# Fitting a nanobody to a helical protein surface

How does a binder cover a surface that mixes greasy, polar and charged side chains? This largely helical site, on a phage head morphogenesis domain-containing protein from Mycobacteriales, sets aromatic and aliphatic residues among glutamines, threonines and charged groups. A binder must bury the nonpolar parts without stranding the polar ones.

Target: MTPGELAEQFELYVDQLGDKLSVALIAAYEQWQAGTLTTAEFEAVFIQLVGTMNAYARTGADWLGSVYLASTPKGTTLVTVAGETARLADAAATLVALLDTADDLKTQLDRIGRNEPTEAAQQQLVHTYNVHEVPGYRRRLNAGACELCVWLQKKHLDPEGIGYIYPTDKLMHRHTGCRCTPVPATRIERTAA

Starting nanobody: QVQLQESGGGLVQAGGSLRLSCAASGYTFSTLIMAWYRQAPGKEREFVAAILPGGATLYADSVKGRFTISRDNAKNTVYLQMNSLKPEDTAVYYCAAFGPAPFRFKDYWGQGTQVTVSS

Predicted structure:
Amino acid sequence: MTPGELAEQFELYVDQLGDKLSVALIAAYEQWQAGTLTTAEFEAVFIQLVGTMNAYARTGADWLGSVYLASTPKGTTLVTVAGETARLADAAATLVALLDTADDLKTQLDRIGRNEPTEAAQQQLVHTYNVHEVPGYRRRLNAGACELCVWLQKKHLDPEGIGYIYPTDKLMHRHTGCRCTPVPATRIERTAA
Amino acid sequence: QVQLQESGGGLVQAGGSLRLSCAASGYTFSTLIMAWYRQAPGKEREFVAAILPGGATLYADSVKGRFTISRDNAKNTVYLQMNSLKPEDTAVYYCAAFGPAPFRFKDYWGQGTQVTVSS
Repeated sequence: MTPGELAEQFELYVDQLGDKLSVALIAAYEQWQAGTLTTAEFEAVFIQLVGTMNAYARTGADWLGSVYLASTPKGTTLVTVAGETARLADAAATLVALLDTADDLKTQLDRIGRNEPTEAAQQQLVHTYNVHEVPGYRRRLNAGACELCVWLQKKHLDPEGIGYIYPTDKLMHRHTGCRCTPVPATRIERTAA
Repeated sequence: QVQLQESGGGLVQAGGSLRLSCAASGYTFSTLIMAWYRQAPGKEREFVAAILPGGATLYADSVKGRFTISRDNAKNTVYLQMNSLKPEDTAVYYCAAFGPAPFRFKDYWGQGTQVTVSS
């Protein structure tokens, strides 16, 4: 598997999870607005949907990274995010307290649904590289990368051509909506000096 | 791999009840999102109900209050209790599972079971 193939599989994976999560969150919101879910039920569904999809994102990203590295997945090394349930509960409470229009709230739910599993998968992929002792990784731009992602890649600052190289104990810089793929950096990985 | 087998379909009079079952195998069932979809002739497949690993449920508006989804993790089975059936509920009902899978992140589907509601 090439770095380009890894990025394609990663993009396909996170797009599928994000599509499902966005649709499900909007459906739950519509039931809440219709009065067929109570506020407490909507908040529970929100927390469980996002938490479940983030867990799926981490599991699949670990498998994808392990396959790319031609190694057996190291089970139980999935990222543990302290306070994720509490953060999701705060997000749900904020959403139900807003008096914004239905279109604005559906737009926010769509953004959450697309961003949450993507971020979970990106974080897990870097962690998988760390566990497998990959010395560094770089940002691979995916389709529709914004100008900020292009700038963060910093290929214009490195005319030798692969962009900025992160150590695996540091997360890739990102903004909401970032769909870039962390890929191993071959120059760092095998420096003979 | 997840394999899904539906049962419990059949012919029922309007106003009647029917209980569908879907047995799952091949993956840790308790971590899956389980769902029912249906497809009437000449129509697209549509969402009916889902149940999350944590037990929360979602329903299509057209079935809410009449249908109940439940799961039994010990038996690796999801159920759809259908009450107050209408002729409009006539369709092939599909069990679906959503969860992580090694390579090729696909949804899993059963073969379907026919439900026919007569006037």

Structures and outcomes here are computed rather than measured, with each effect resting on a score for the predicted interface. Numbering is sequential along each chain, not by an antibody scheme. Each mutant is made from and compared with the reference, the best design so far.

## 1. T28S+F98M

Q: Binder Thr28 in CDR1 has no steady target contact, while Phe98 in CDR3 rests against target Lys20 and makes a backbone hydrogen bond to Tyr56. What does T28S+F98M do?

A: The mutant is superior by the score and becomes the reference. Met98 only grazes target Tyr56, but binder Phe105 gains contacts with target Leu17, Lys20 and Tyr56. Flexible methionine may make room for that ring, although neither substitution is tested alone.

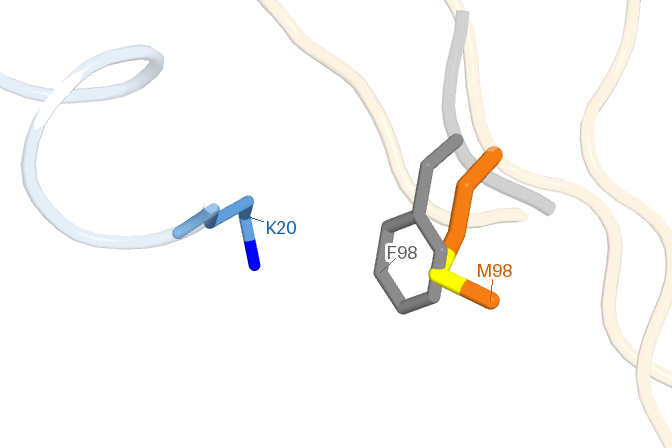
F98M beside target Lys20, with the old side chain gray, the new one orange and the target blue. Dashes in these pictures mark polar contacts in a single prediction; the text follows the consensus of the predictions, so the two can differ.

## 2. G54A

Q: Binder Gly54 in CDR2 just brushes target Gln48. How does G54A fare?

A: It scores as superior and is kept. Ala54 sits against Gln48, so the added methyl probably fills a small gap, and it may also steady the loop.

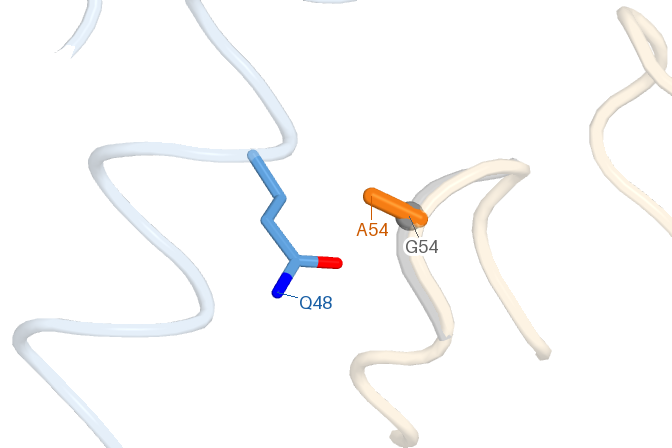
G54A beside target Gln48.

## 3. D107N

Q: Binder Asp107 in CDR3 forms a salt bridge with target Lys20. What follows from D107N?

A: By the score it is far inferior, and Asp107 stays. The mutant cannot be placed confidently on the target. Asparagine has nearly the same shape but no charge, which suggests that the salt bridge anchors the interface.

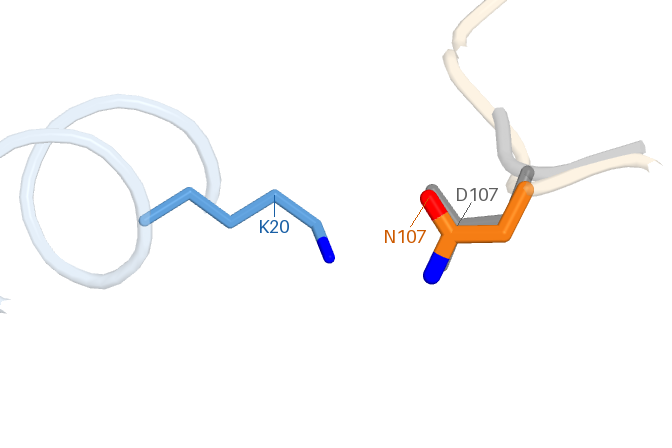
D107N laid onto the reference pose, with target Lys20.

## 4. T31I

Q: Binder Thr31 in CDR1 makes a backbone hydrogen bond to target Tyr56. What does T31I change?

A: This mutant is superior and takes over as the reference. Ile31 keeps the bond and reaches target loop residues Thr76 and Leu78. The added nonpolar contact likely outweighs the packing lost between binder Lys64 and target Thr36.

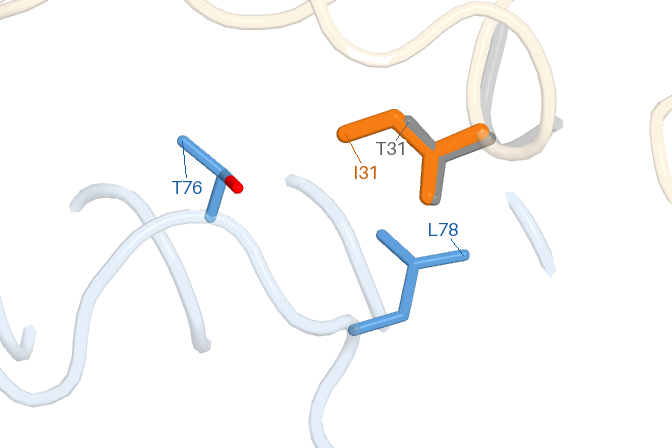
T31I with target Thr76 and Leu78.

## 5. F105L

Q: Binder Phe105 in CDR3 lies against target Leu17, Lys20, Met53 and Tyr56, with a backbone hydrogen bond to Gln16. What happens with F105L?

A: Leucine proves superior by the score and is carried forward. It retains all these contacts except Met53. Binder Met98 now meets target Lys20, and binder Lys64 again leans on target Thr36. A smaller aliphatic side chain may let its neighbors settle more closely.

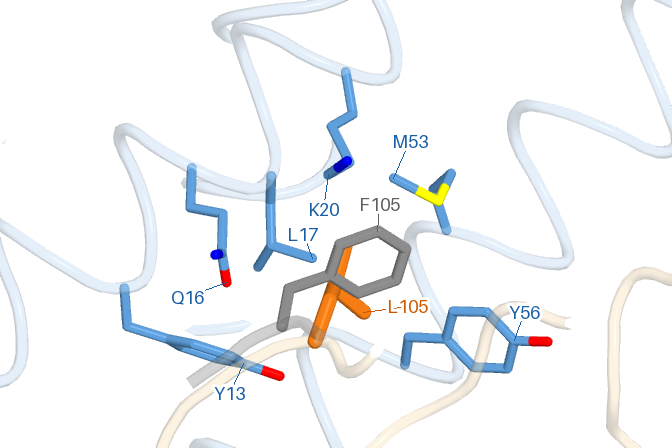
F105L among target Gln16, Leu17, Lys20, Met53 and Tyr56.

## 6. L58I+L105Y

Q: Binder Leu58 in CDR2 skims target Gln31 and Leu37, while binder Leu105 contacts target Gln16, Leu17, Lys20 and Tyr56. How does L58I+L105Y compare?

A: The pair scores as inferior and is dropped. Ile58 meets target Val45, and Tyr105 adds packing against target Gln16 and Met53, but binder Met98 loses target Lys20. The ring may crowd the methionine, though this mutant alone cannot separate the substitutions.

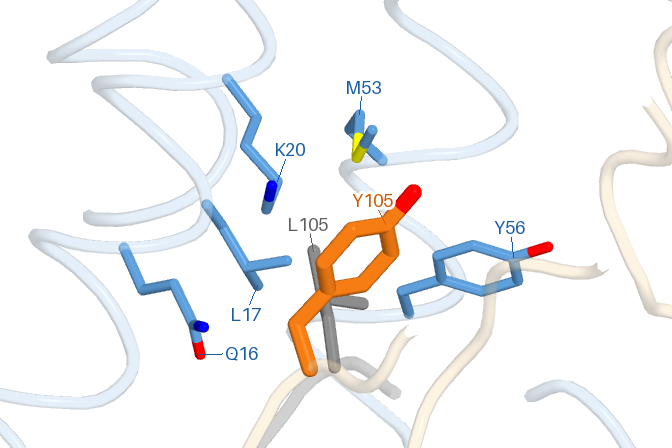
L105Y among target Gln16, Leu17, Lys20, Met53 and Tyr56.

## 7. G99F

Q: Binder Gly99 in CDR3 lightly touches target Tyr56. What is the effect of G99F?

A: The result is inferior, so glycine remains. Phe99 finds no steady partner, and binder Ile31 loses target Leu78. The loop may need glycine's small size or backbone freedom.

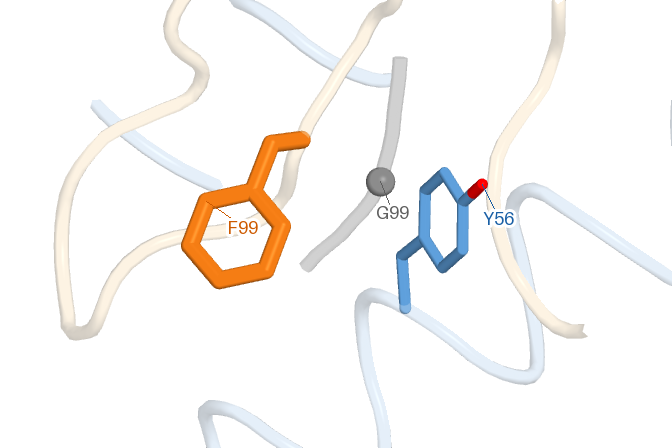
G99F with target Tyr56.

## 8. S28H

Q: Binder Ser28 has no lasting contact with the target. What does S28H do?

A: The score is about level, and the reference stands. His28 makes no lasting contact either, so this position probably lies outside the working interface.

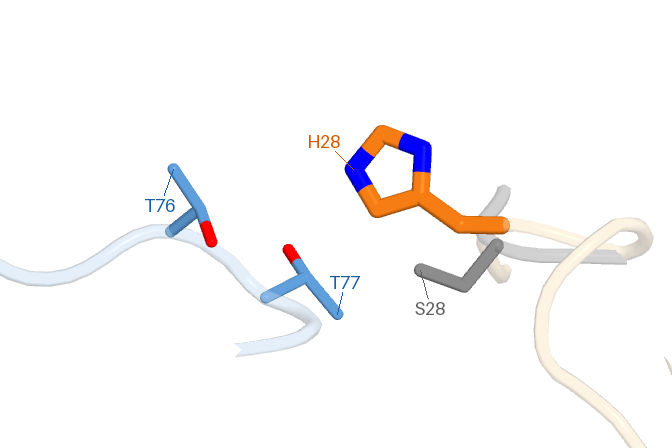
S28H with target Thr76 and Thr77.

## 9. L58I

Q: Binder Leu58 makes only glancing contact with target Gln31 and Leu37. How does L58I fare alone?

A: It is comparable by the score and is not adopted. Ile58 again reaches target Val45, to no evident benefit. This points to L105Y as the likely cause of the decline in mutant 6.

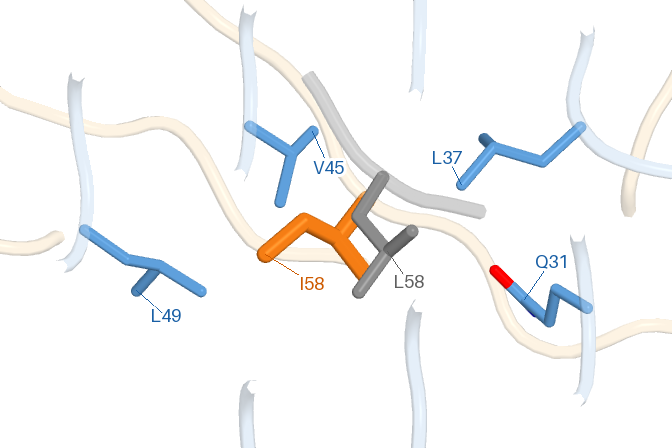
L58I among target Gln31, Leu37, Val45 and Leu49.

## 10. R104T+L105I

Q: Binder Arg104 in CDR3 grazes target Tyr13 and Gln16, and binder Leu105 contacts target Gln16, Leu17, Lys20 and Tyr56. What comes of R104T+L105I?

A: The mutant roughly ties with the reference, which stays. Thr104 hydrogen-bonds to target Gln16, and Ile105 keeps leucine's contacts while adding target Tyr13, but binder Ile31 loses target Leu78. Another branched aliphatic residue seems acceptable at 105, although the substitutions could offset each other.

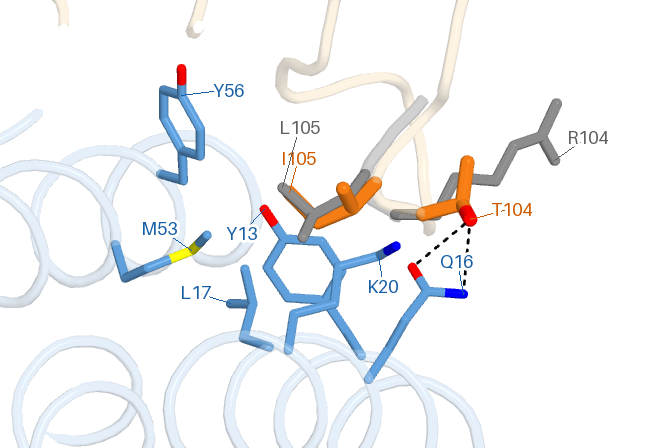
R104T+L105I among target Tyr13, Gln16, Leu17, Lys20 and Tyr56.

## 11. P100F

Q: Binder Pro100 in CDR3 nestles against target Tyr56 and Thr59. What happens with P100F?

A: It is far inferior by the score and is discarded. Phe100 keeps Thr59 but loses Tyr56. Proline's compact ring may both fit this spot and hold the loop in shape.

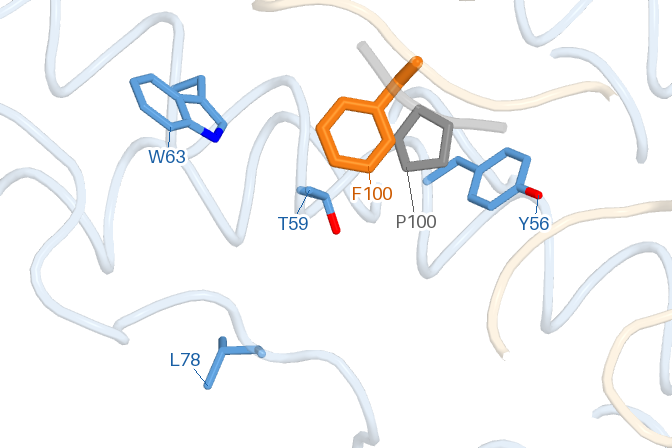
P100F with target Tyr56, Thr59, Trp63 and Leu78.

## 12. L105H

Q: Binder Leu105 rests on target Leu17, Lys20 and Tyr56, with a backbone bond to Gln16. How does L105H compare?

A: Histidine scores as inferior, and leucine stays. His105 keeps the bond but packs against Lys20 alone, while binder Ile31 loses target Leu78. A polar ring probably suits this largely nonpolar patch poorly.

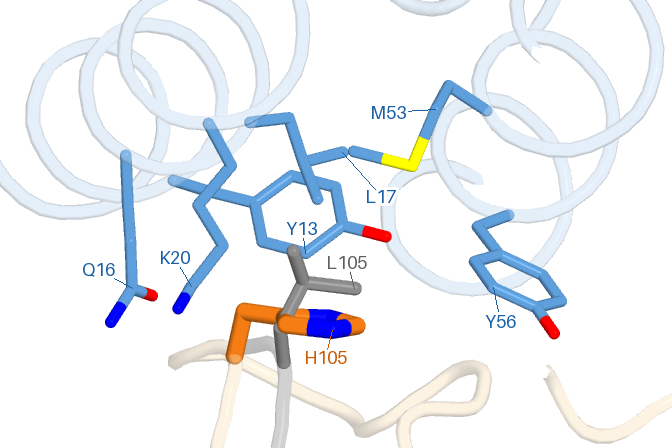
L105H among target Gln16, Leu17, Lys20 and Tyr56.

## 13. M98G

Q: Binder Met98 now touches target Lys20 and Met53 and makes a backbone hydrogen bond to Tyr56. What does M98G do?

A: The score marks it as inferior, leaving the reference unchanged. The nanobody adopts a different pose, in which Gly98 merely brushes target Trp63. Methionine's bulk likely helps seat CDR3.

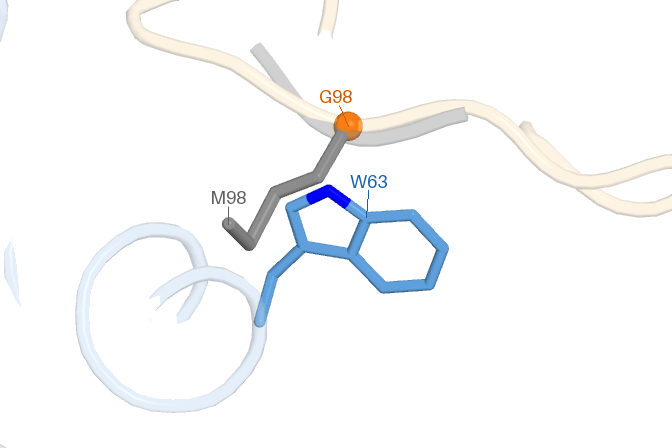
M98G with target Trp63, the reference binder laid onto the mutant's pose.

## 14. Y27R

Q: Binder Tyr27 in CDR1 has no steady target partner. What follows from Y27R?

A: The score hardly moves, and Tyr27 is retained. Arg27 also lacks a partner, which probably explains the tolerance. Elsewhere, binder Pro100 gains target Trp63 while binder Ile31 loses target Leu78.

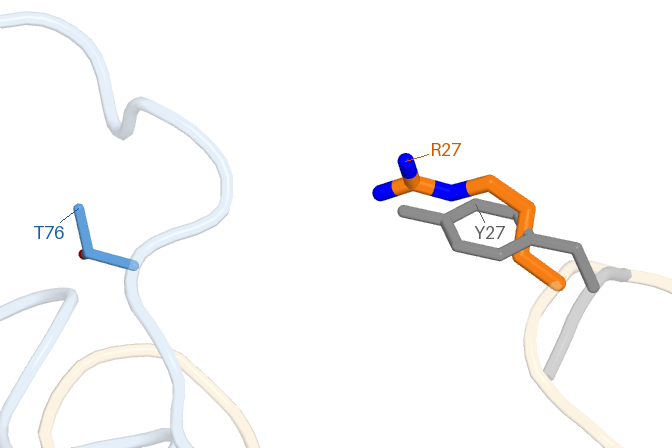
Y27R with target Thr76.

## 15. P100T

Q: Binder Pro100 sits against target Tyr56 and Thr59. How does P100T fare?

A: This mutant is far inferior and is set aside. Thr100 touches Tyr56 and makes a backbone hydrogen bond to target Tyr13, but loses Thr59. Binder Leu105 loses its bond to target Gln16, and binder Ile31 loses target Leu78. Since both large and small replacements fare badly, proline's backbone constraint is probably what matters.

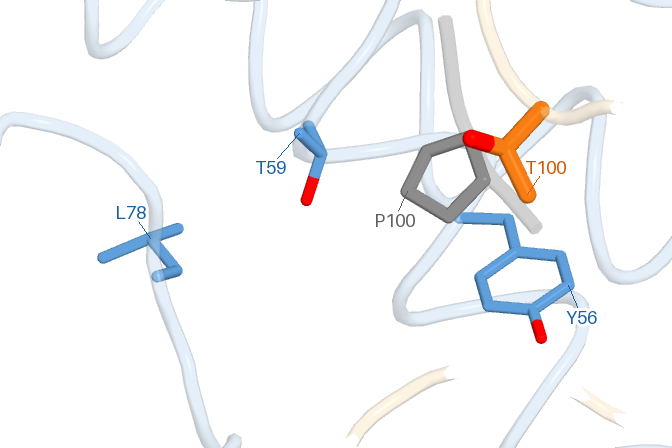
P100T with target Tyr56, Thr59 and Leu78.

## 16. A54Y

Q: Binder Ala54 lies against target Gln48. What is the effect of A54Y?

A: Tyrosine is far inferior by the score, so alanine remains. Tyr54 still contacts Gln48, so the contacts do not explain the drop. The space may accept a methyl group but not a large ring.

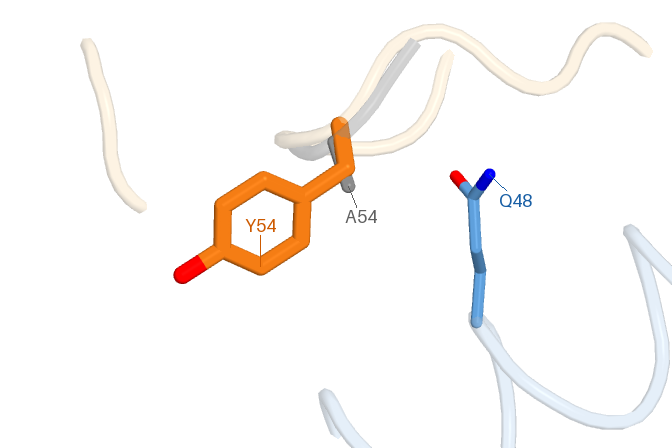
A54Y beside target Gln48.

## What this target wants

The best design is mutant 5, carrying T28S+T31I+G54A+F98M+F105L. It is far superior to the start by the score, and its interface is predicted with confidence.

Final nanobody: QVQLQESGGGLVQAGGSLRLSCAASGYSFSILIMAWYRQAPGKEREFVAAILPAGATLYADSVKGRFTISRDNAKNTVYLQMNSLKPEDTAVYYCAAMGPAPFRLKDYWGQGTQVTVSS

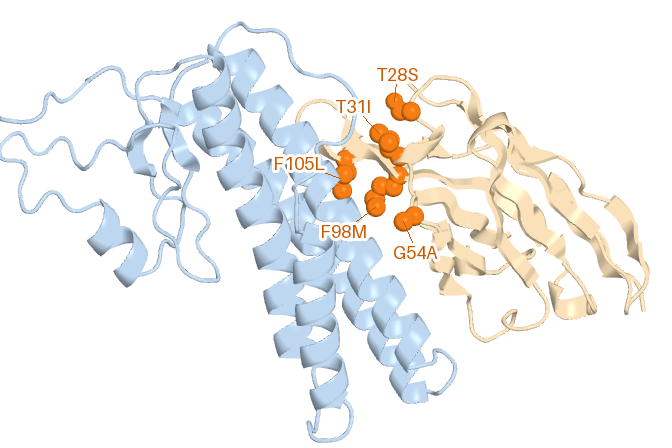
The final complex, with the target pale blue, the binder pale orange and side chains that differ from the start as orange spheres.

In CDR3, the predictions favor a negative charge at binder position 107 facing target Lys20, and proline at 100 against target Tyr56 and Thr59. They prefer a branched aliphatic side chain at binder position 105 and methionine over glycine at 98. Small nonpolar additions help in the other loops: alanine at 54 against target Gln48, and isoleucine at 31 near target Leu78.

Several untested binder residues complete the modelled interface. Ile33 covers target Thr52 and Tyr56, Leu52 meets target Gln48 and Leu49, Pro102 and Phe103 cover target Trp63, Leu64 and Val67, and framework Lys64 pairs with target Glu41.

Binder positions 27, 28 and 58 tolerate the substitutions tried but gain nothing. The predictions argue against neutralizing Asp107, replacing Pro100, stripping the side chain from 98, or placing aromatic rings at 54, 99 or 105. They favor side chains that fit the space and preserve loop shape over those that simply touch more of the target.